Reshaping a nanobody against a fungal CASTOR ACT domain protein

The target, a CASTOR ACT domain-containing protein from Agaricomycetes (possibly one domain of it): MPPPLDHPSLNLQLWTQPFFVLQLQRDEEIPSSIIELLKGGPSQFLSVTRTHEETSLVGEYHDWMPQNFKEKSTWSCIKIMGPMEHNLTGILAAFSLPLKLAEIPIFALSTWNTDYVLVPSVMAKEAVNALKEDGWAFV

The starting nanobody, 112 residues long: EVQLVESGGGLVQAGGSLRLSCVASGILVRKVRMAWYRQPPGNERDWVATIVSILTMYADSVKGRFTVSRDNAKNTLYLQMNSLEPEDTATYYCWDLNNDIWGQGTLVTVSS

The predicted pose of the binder on its target:
Amino acid sequence: MPPPLDHPSLNLQLWTQPFFVLQLQRDEEIPSSIIELLKGGPSQFLSVTRTHEETSLVGEYHDWMPQNFKEKSTWSCIKIMGPMEHNLTGILAAFSLPLKLAEIPIFALSTWNTDYVLVPSVMAKEAVNALKEDGWAFV
Amino acid sequence: EVQLVESGGGLVQAGGSLRLSCVASGILVRKVRMAWYRQPPGNERDWVATIVSILTMYADSVKGRFTVSRDNAKNTLYLQMNSLEPEDTATYYCWDLNNDIWGQGTLVTVSS
Repeated sequence: MPPPLDHPSLNLQLWTQPFFVLQLQRDEEIPSSIIELLKGGPSQFLSVTRTHEETSLVGEYHDWMPQNFKEKSTWSCIKIMGPMEHNLTGILAAFSLPLKLAEIPIFALSTWNTDYVLVPSVMAKEAVNALKEDGWAFV
Repeated sequence: EVQLVESGGGLVQAGGSLRLSCVASGILVRKVRMAWYRQPPGNERDWVATIVSILTMYADSVKGRFTVSRDNAKNTLYLQMNSLEPEDTATYYCWDLNNDIWGQGTLVTVSS
């Protein structure tokens, strides 16, 4: 019997596309190519976060992007695939614990719907194994 | 072979408490997602609670009254049910979500 649609199954998904994580200084211009993607890109992960101190660029790497993006595309993305209820607490903490115990660095991003956790690509297999040993399942 | 055996059901008065057990074999309860479901008489099964890793989650109707936990040494999943109401009357099932295995169920009857 399948769970009801509102049940938080919390399946995980490992994405195949490499992810870049790149820092711009506060006074650096955001590349026009990134601004164009923000205006209207099809299904492509892109996050631009500006603070008082920096601009952080995180997203899917594609071959048309400049060389400095390729050099920073050393991360793999694990998406938490659950019902997207904001009243669910502790999901990111529970997810990150087995990665912490395996000493795997993370870069975490939250959206309205869910959390995404990036791990170094060279450690992606270890990350998947650590999560499976802790009871999580991948789709 | 994976088996789940529920126990601890029975008759209890409204406002009372009851603890259900689900003893597992063929799997380690700490390495799978486990859930409790219940089936009220004449109705479909409803989700009650889920546990994965250190995370516990509850249906709104039982939140604050029910607690899911497990004892890894005994390979057992528990459901502590407090402040029981007649609407909690149902057959309660444990479920291994990773392997899609259900227990046989244990009946809980809450009298007014």

The site combined nonpolar side chains with exposed backbone. From the nanobody's CDR2 loop, Val52 rested on target Trp136, Ile54 on the target's helical Ala94 and Leu97, and Leu55 on target Gly90 and Ile91. Binder Lys31, Ser53 and Asn98 made polar contacts with target Glu133, Asp134 and Gly135, where a helix gave way to a loop. Binder Arg33 and several framework residues held the target's N-terminal stretch. Positions are counted sequentially along each chain, not by an antibody scheme.

All structures and binding effects here came from computation rather than measurement. Each step made replacements in the parent sequence, meaning the best design up to that point.

Step 1. p.Ser53Lys + p.Leu55Tyr was predicted to be severely damaging. Binder Ser53 had hydrogen-bonded to target Asp134 and lain against Trp136, while binder Leu55 had covered target Gly90 and Ile91. The variant could not be placed reliably. Both new side chains were larger, so crowding was plausible, but neither could be blamed alone.

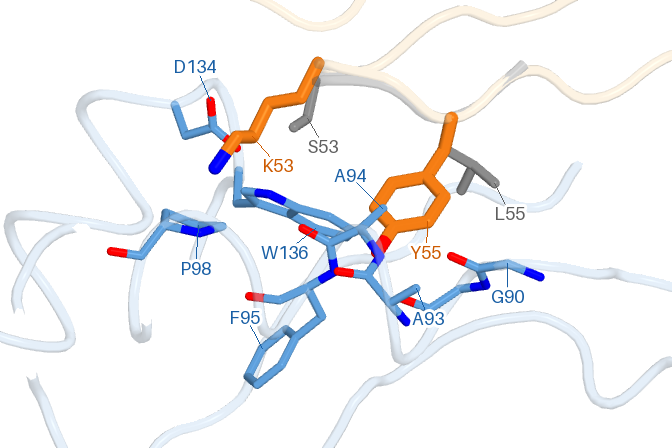
p.Ser53Lys + p.Leu55Tyr overlaid on the parent's pose, with old side chains gray, new ones orange, and target residues including Gly90, Ile91, Asp134 and Trp136 blue. Each close-up shows one of several predicted models, with close polar atoms joined by dashes; the text counts only contacts that most of the models share.

Step 2. p.Leu55Phe + p.Asn98Tyr ranked far worse than the parent sequence. Phenylalanine kept binder position 55 nonpolar, whereas tyrosine put a bulky ring where binder Asn98 had bonded to the backbone of target Gly135. No dependable binding arrangement emerged, and the two effects could not be separated.

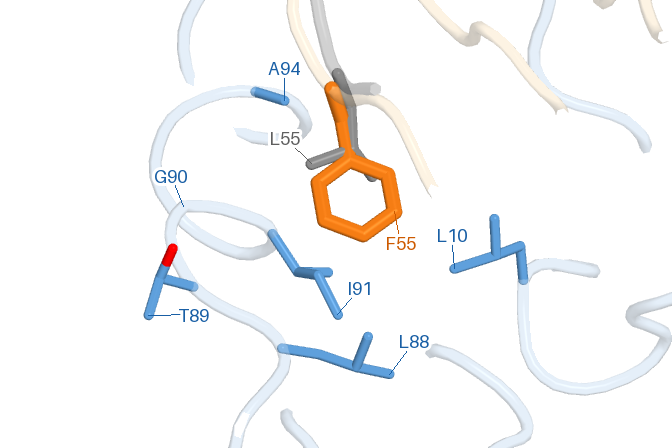
p.Leu55Phe beside target Leu10, Leu88, Gly90, Ile91 and Ala94.

Step 3. p.Val32Tyr + p.Met57Ile was expected to hurt. Binder Val32 had only grazed target Gly135, and binder Met57 had leaned on target Pro8 and Leu10. Tyrosine may have needed too much room, or branched isoleucine may have lacked methionine's flexible reach. The modelled complex was too uncertain to say.

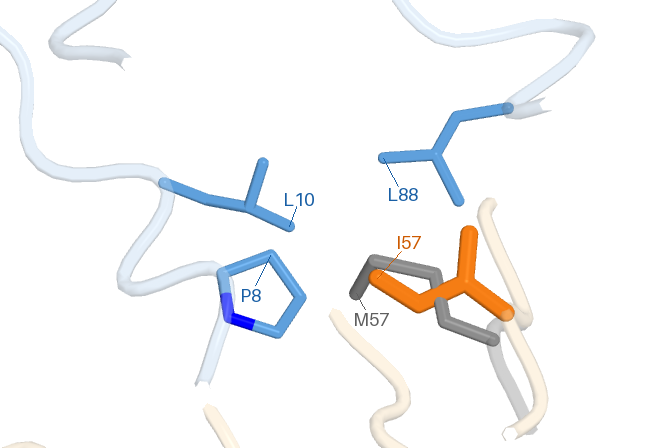
p.Met57Ile near target Pro8, Leu10 and Leu88.

Step 4. On its own, p.Asn98Thr ranked far worse. Threonine is polar too, but its hydroxyl sits closer to the main chain than asparagine's amide, so it may have been unable to preserve the bond to target Gly135. With no trustworthy placement of the variant, that remained an inference.

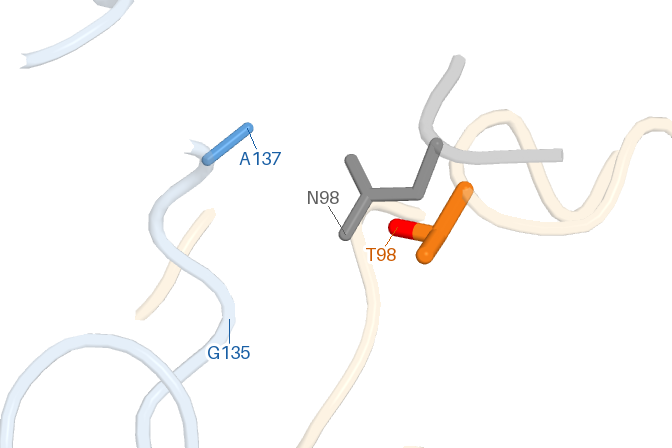
p.Asn98Thr with target Gly135 and Ala137.

Step 5. The prediction for p.Ser53Asn + p.Leu55Ile was strongly damaging. Each replacement kept its chemical class, polar facing target Asp134 and nonpolar facing target Ile91, yet the binder found no convincing position. Shape probably mattered, since asparagine is larger than serine and isoleucine branches nearer the backbone than leucine.

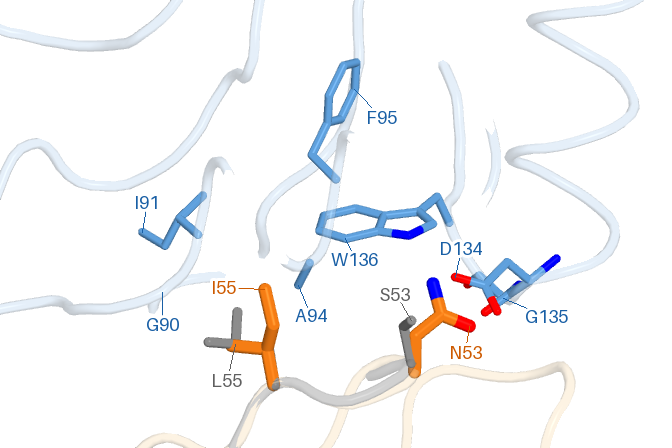
p.Ser53Asn + p.Leu55Ile laid onto the parent's pose, near target Gly90, Ile91, Asp134 and Trp136.

Step 6. p.Lys31Asn + p.Arg33Leu + p.Val52Phe + p.Ser53Leu was expected to hurt badly. The binder gave up Lys31's salt bridge to target Glu133, Arg33's hydrogen bonds to target Asn11 and the Ser9 backbone, and Ser53's hydroxyl beside target Asp134. It also added bulk where it had met target Trp136. Either lost polar bonds or crowding could have explained why its placement became unclear.

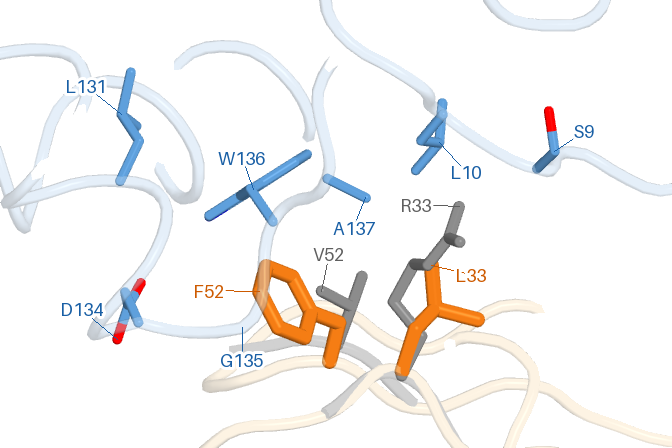
p.Arg33Leu + p.Val52Phe superimposed on the parent's pose, with target Ser9, Leu10, Gly135 and Trp136.

Step 7. p.Leu55Gln + p.Trp95Met ranked much worse, leaving the starting design as the parent sequence. Glutamine brought a polar amide to the spot facing target Gly90 and Ile91, and methionine removed the flat ring that had rested on target Pro3. Both could have weakened nonpolar packing, although no reliable model showed the new contacts.

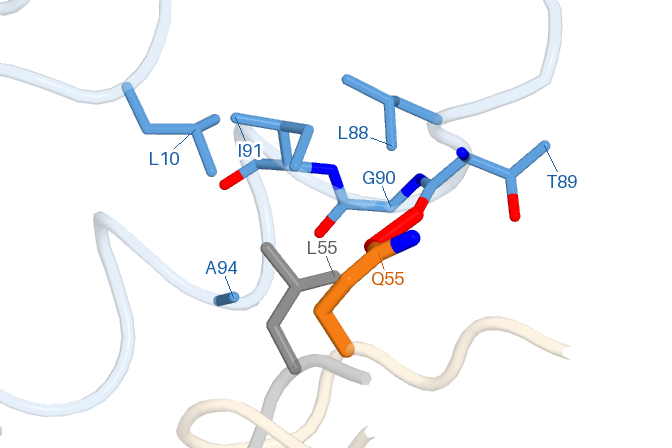
p.Leu55Gln among target Leu10, Leu88, Gly90, Ile91 and Ala94.

Step 8. p.Lys31Asn + p.Val52Ile + p.Ser53Gly + p.Leu97Phe was predicted to be advantageous and became the parent sequence. Binder Asn31 traded the salt bridge for packing against target Glu133 and a hydrogen bond to its backbone. Binder Ile52, one carbon larger than valine, kept target Trp136 and also reached Leu10 and Gly135. Binder Gly53 bonded backbone to backbone with target Asp134, perhaps because losing the side chain allowed a closer approach. At binder position 97, leucine had scarcely met target His7, whereas phenylalanine lay against target Asp6 and Ala137. Elsewhere, binder Arg33 switched its backbone partner from target Ser9 to Asp6, binder Thr50 bonded to that same aspartate, and binder Leu55 reached target Leu10. Binder Trp47 lost its bond to target His7 and its contact with Pro8. The credit belonged to the whole set.

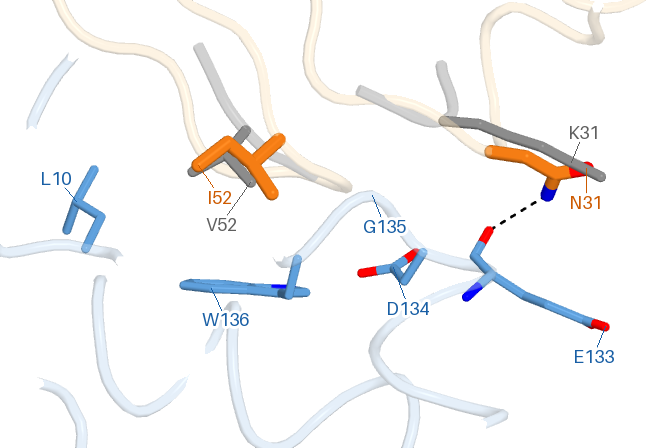
p.Lys31Asn + p.Val52Ile with target Leu10 and the stretch from Glu133 to Trp136.

Step 9. Against this new parent, p.Asn98His ranked worse. Binder Asn98 by then only brushed target Gly135, and histidine made a hydrogen bond to that residue's backbone. The contacts therefore did not explain the result: an added bond was no guarantee of a better design.

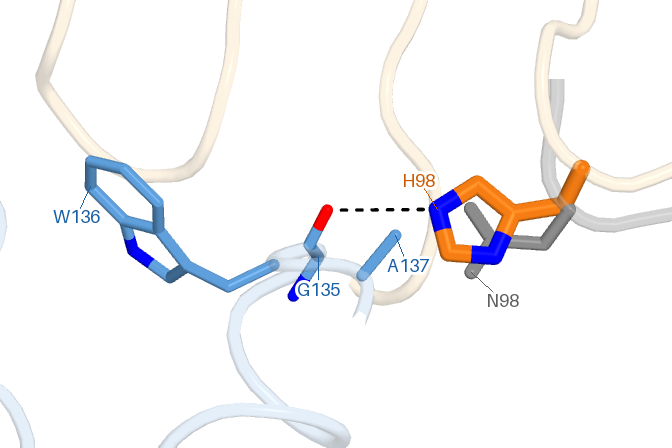
p.Asn98His next to target Gly135, Trp136 and Ala137.

Step 10. p.Arg30Asn + p.Asn98His was predicted to be very damaging. It fared worse than histidine alone and gave no credible complex, which suggested a further cost from losing binder Arg30. That arginine had hardly touched target Glu133 and Asp134, but its positive charge may have complemented them from a distance.

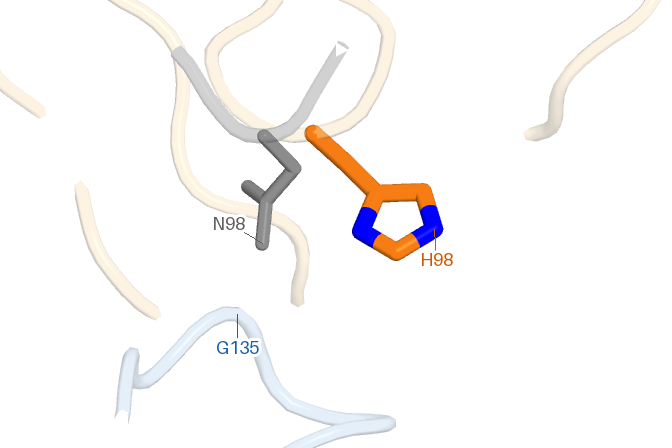
p.Asn98His and target Gly135.

Step 11. p.Ala35Tyr + p.Leu55Phe was expected to help, and both replacements were carried forward. Binder Ala35 had only just reached target Asp6. Tyrosine apparently filled that gap, packing against target Asp6 and His7 and hydrogen-bonding to His7 and the Asp6 backbone. Binder Phe55 kept leucine's contacts with target Leu10 and Ile91 and extended to Leu88, Ala94 and Trp136, a nonpolar patch suited to a broad ring. Binder Tyr37 gained a bond to the target Leu5 backbone, while binder Thr50, Met57 and Phe97 let go of target Asp6, Leu10 and Ala137, respectively. In hindsight, p.Asn98Tyr looked the likelier culprit in step 2, though the parent had changed since.

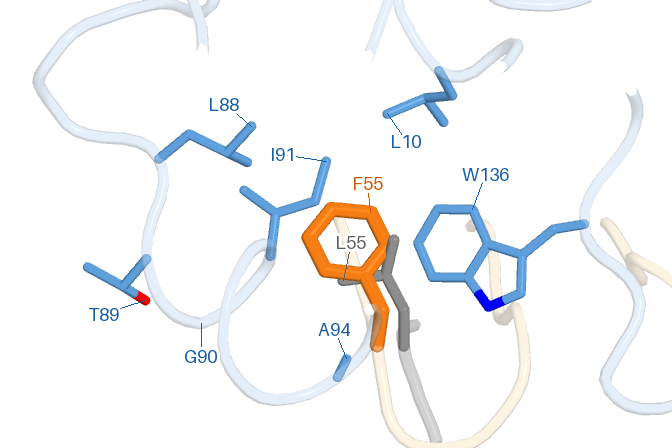
p.Leu55Phe with target Leu10, Leu88, Ile91, Ala94 and Trp136.

Step 12. p.Tyr35Trp + p.Phe97Tyr ranked far worse. Both binder rings had sat against target Asp6. Tryptophan removed the hydroxyl at position 35 and widened the ring, while tyrosine added a hydroxyl at 97. The variant's position was unresolved, but the space along the target's N-terminal loop may have been too tight for the pair.

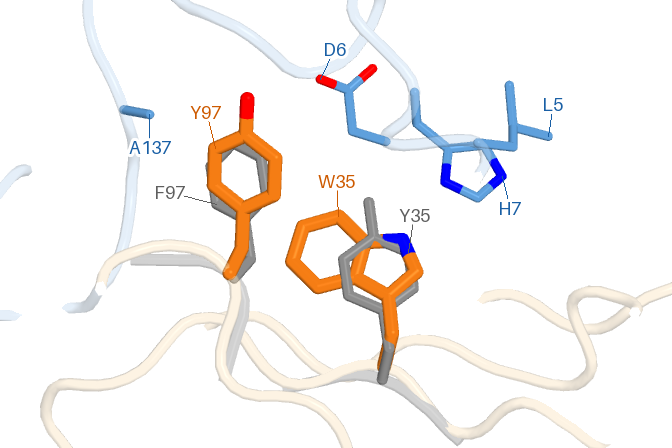
p.Tyr35Trp + p.Phe97Tyr set onto the parent's pose, beside target Leu5, Asp6, His7 and Ala137.

Step 13. Heavy damage was predicted for p.Asn31Ser + p.Thr50Gln + p.Gly53Asn + p.Ile54Leu. These altered the binder residues that had, in turn, bonded to target Glu133, skimmed His7, paired with the Asp134 backbone and covered Ala94 and Leu97. No firm placement resulted. As in steps 1, 5 and 6, a residue larger than serine at binder position 53 accompanied a loss, though it was never tested alone.

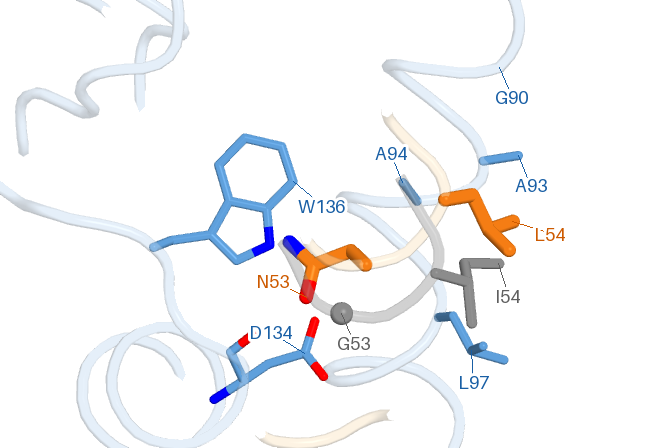
p.Gly53Asn + p.Ile54Leu near target Ala94, Leu97, Asp134 and Trp136.

Step 14. p.Thr50Val ranked better and entered the parent sequence. Binder Thr50 had been left with only a glancing contact to target His7, and valine touched target Leu10 just as lightly, so the contacts explained little. Valine has nearly the same shape, with a methyl in place of the hydroxyl, and may have avoided the cost of burying a polar group without a partner on the target.

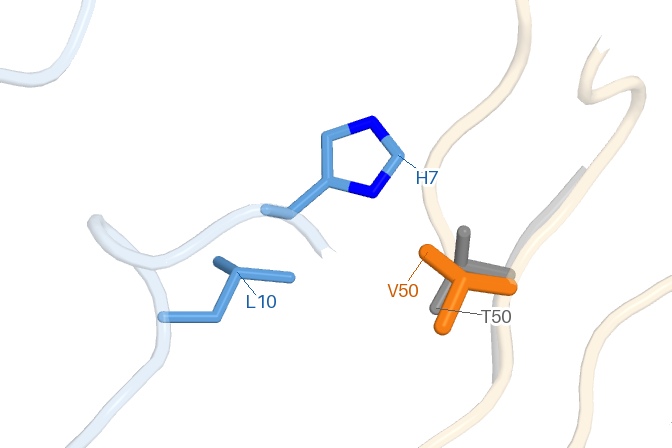
p.Thr50Val with target His7 and Leu10.

Step 15. p.Asn31Leu + p.Arg33Gln + p.Ile54Glu + p.Phe55Met was expected to hurt greatly. The modelled nanobody moved to another surface. Binder Leu31 bonded through its backbone to target Thr16, and binder Gln33 to target Ser76 and the Trp15 and Thr16 backbone. Binder Met55 met target Pro18 and Ser73, while binder Glu54 sat near the like charge of target Asp63. Putting a charge opposite nonpolar target Ala94 and Leu97, while removing the neighbouring ring and the CDR1 bonds, probably made the original site unattractive.

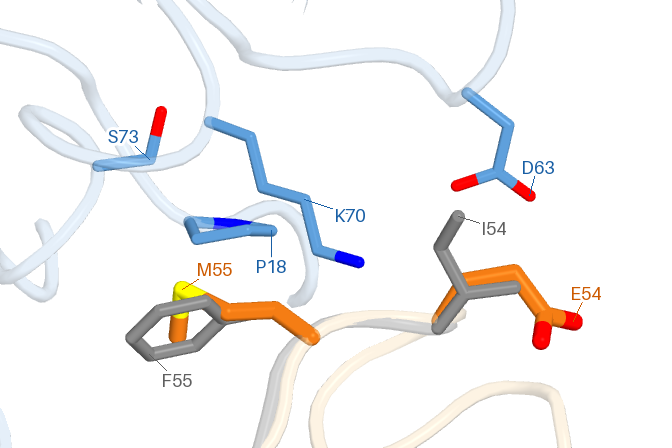
p.Ile54Glu + p.Phe55Met with the parent laid onto the variant's pose, near target Pro18, Asp63, Lys70 and Ser73.

Step 16. p.Ile52Phe + p.Ile54Leu + p.Phe55Asn + p.Asn98Gly ranked much worse and was dropped. A small amide replaced the ring on the target's nonpolar patch, the binder side chains facing target Trp136 and Leu97 changed shape, and glycine may have loosened CDR3. Without a well-defined complex, the blame could not be divided.

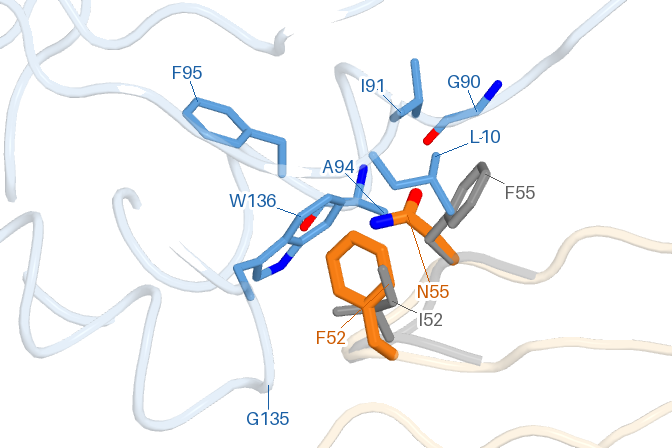
p.Ile52Phe + p.Phe55Asn overlaid on the parent's pose, with target Leu10, Ile91, Ala94 and Trp136.

The best design came from step 14 and carried p.Lys31Asn + p.Ala35Tyr + p.Thr50Val + p.Val52Ile + p.Ser53Gly + p.Leu55Phe + p.Leu97Phe. It ranked far better than the start, and its interface was predicted with moderate confidence.

Its sequence: EVQLVESGGGLVQAGGSLRLSCVASGILVRNVRMYWYRQPPGNERDWVAVIIGIFTMYADSVKGRFTVSRDNAKNTLYLQMNSLEPEDTATYYCWDFNNDIWGQGTLVTVSS

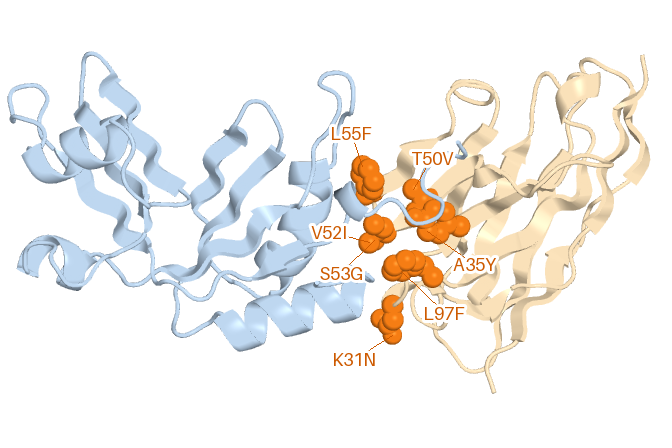
The final complex, with the target pale blue, the binder pale orange and side chains that differ from the start as orange spheres.

Against this target, the predictions favored a nonpolar CDR2 face on the binder: Ile52 on target Leu10 and Trp136, Ile54 on target Ala94 and Leu97, and Phe55 across the patch around target Leu88 and Ile91, with valine preferred to threonine at binder position 50. They also favored designs that bonded to the target's backbone, with binder Asn31 reaching Glu133, Gly53 reaching Asp134, and Arg33 and Tyr35 reaching Asp6. The rings of binder Tyr35, Trp47, Trp95 and Phe97 lined target Asp6 and His7.

The predictions argued against replacing binder Asn98 and, less directly, Arg30. On evidence from combined replacements only, they also disfavored anything larger than serine at binder position 53, phenylalanine at 52, polar or charged side chains at 54 and 55, loss of Arg33, and further bulk beyond Tyr35 and Phe97.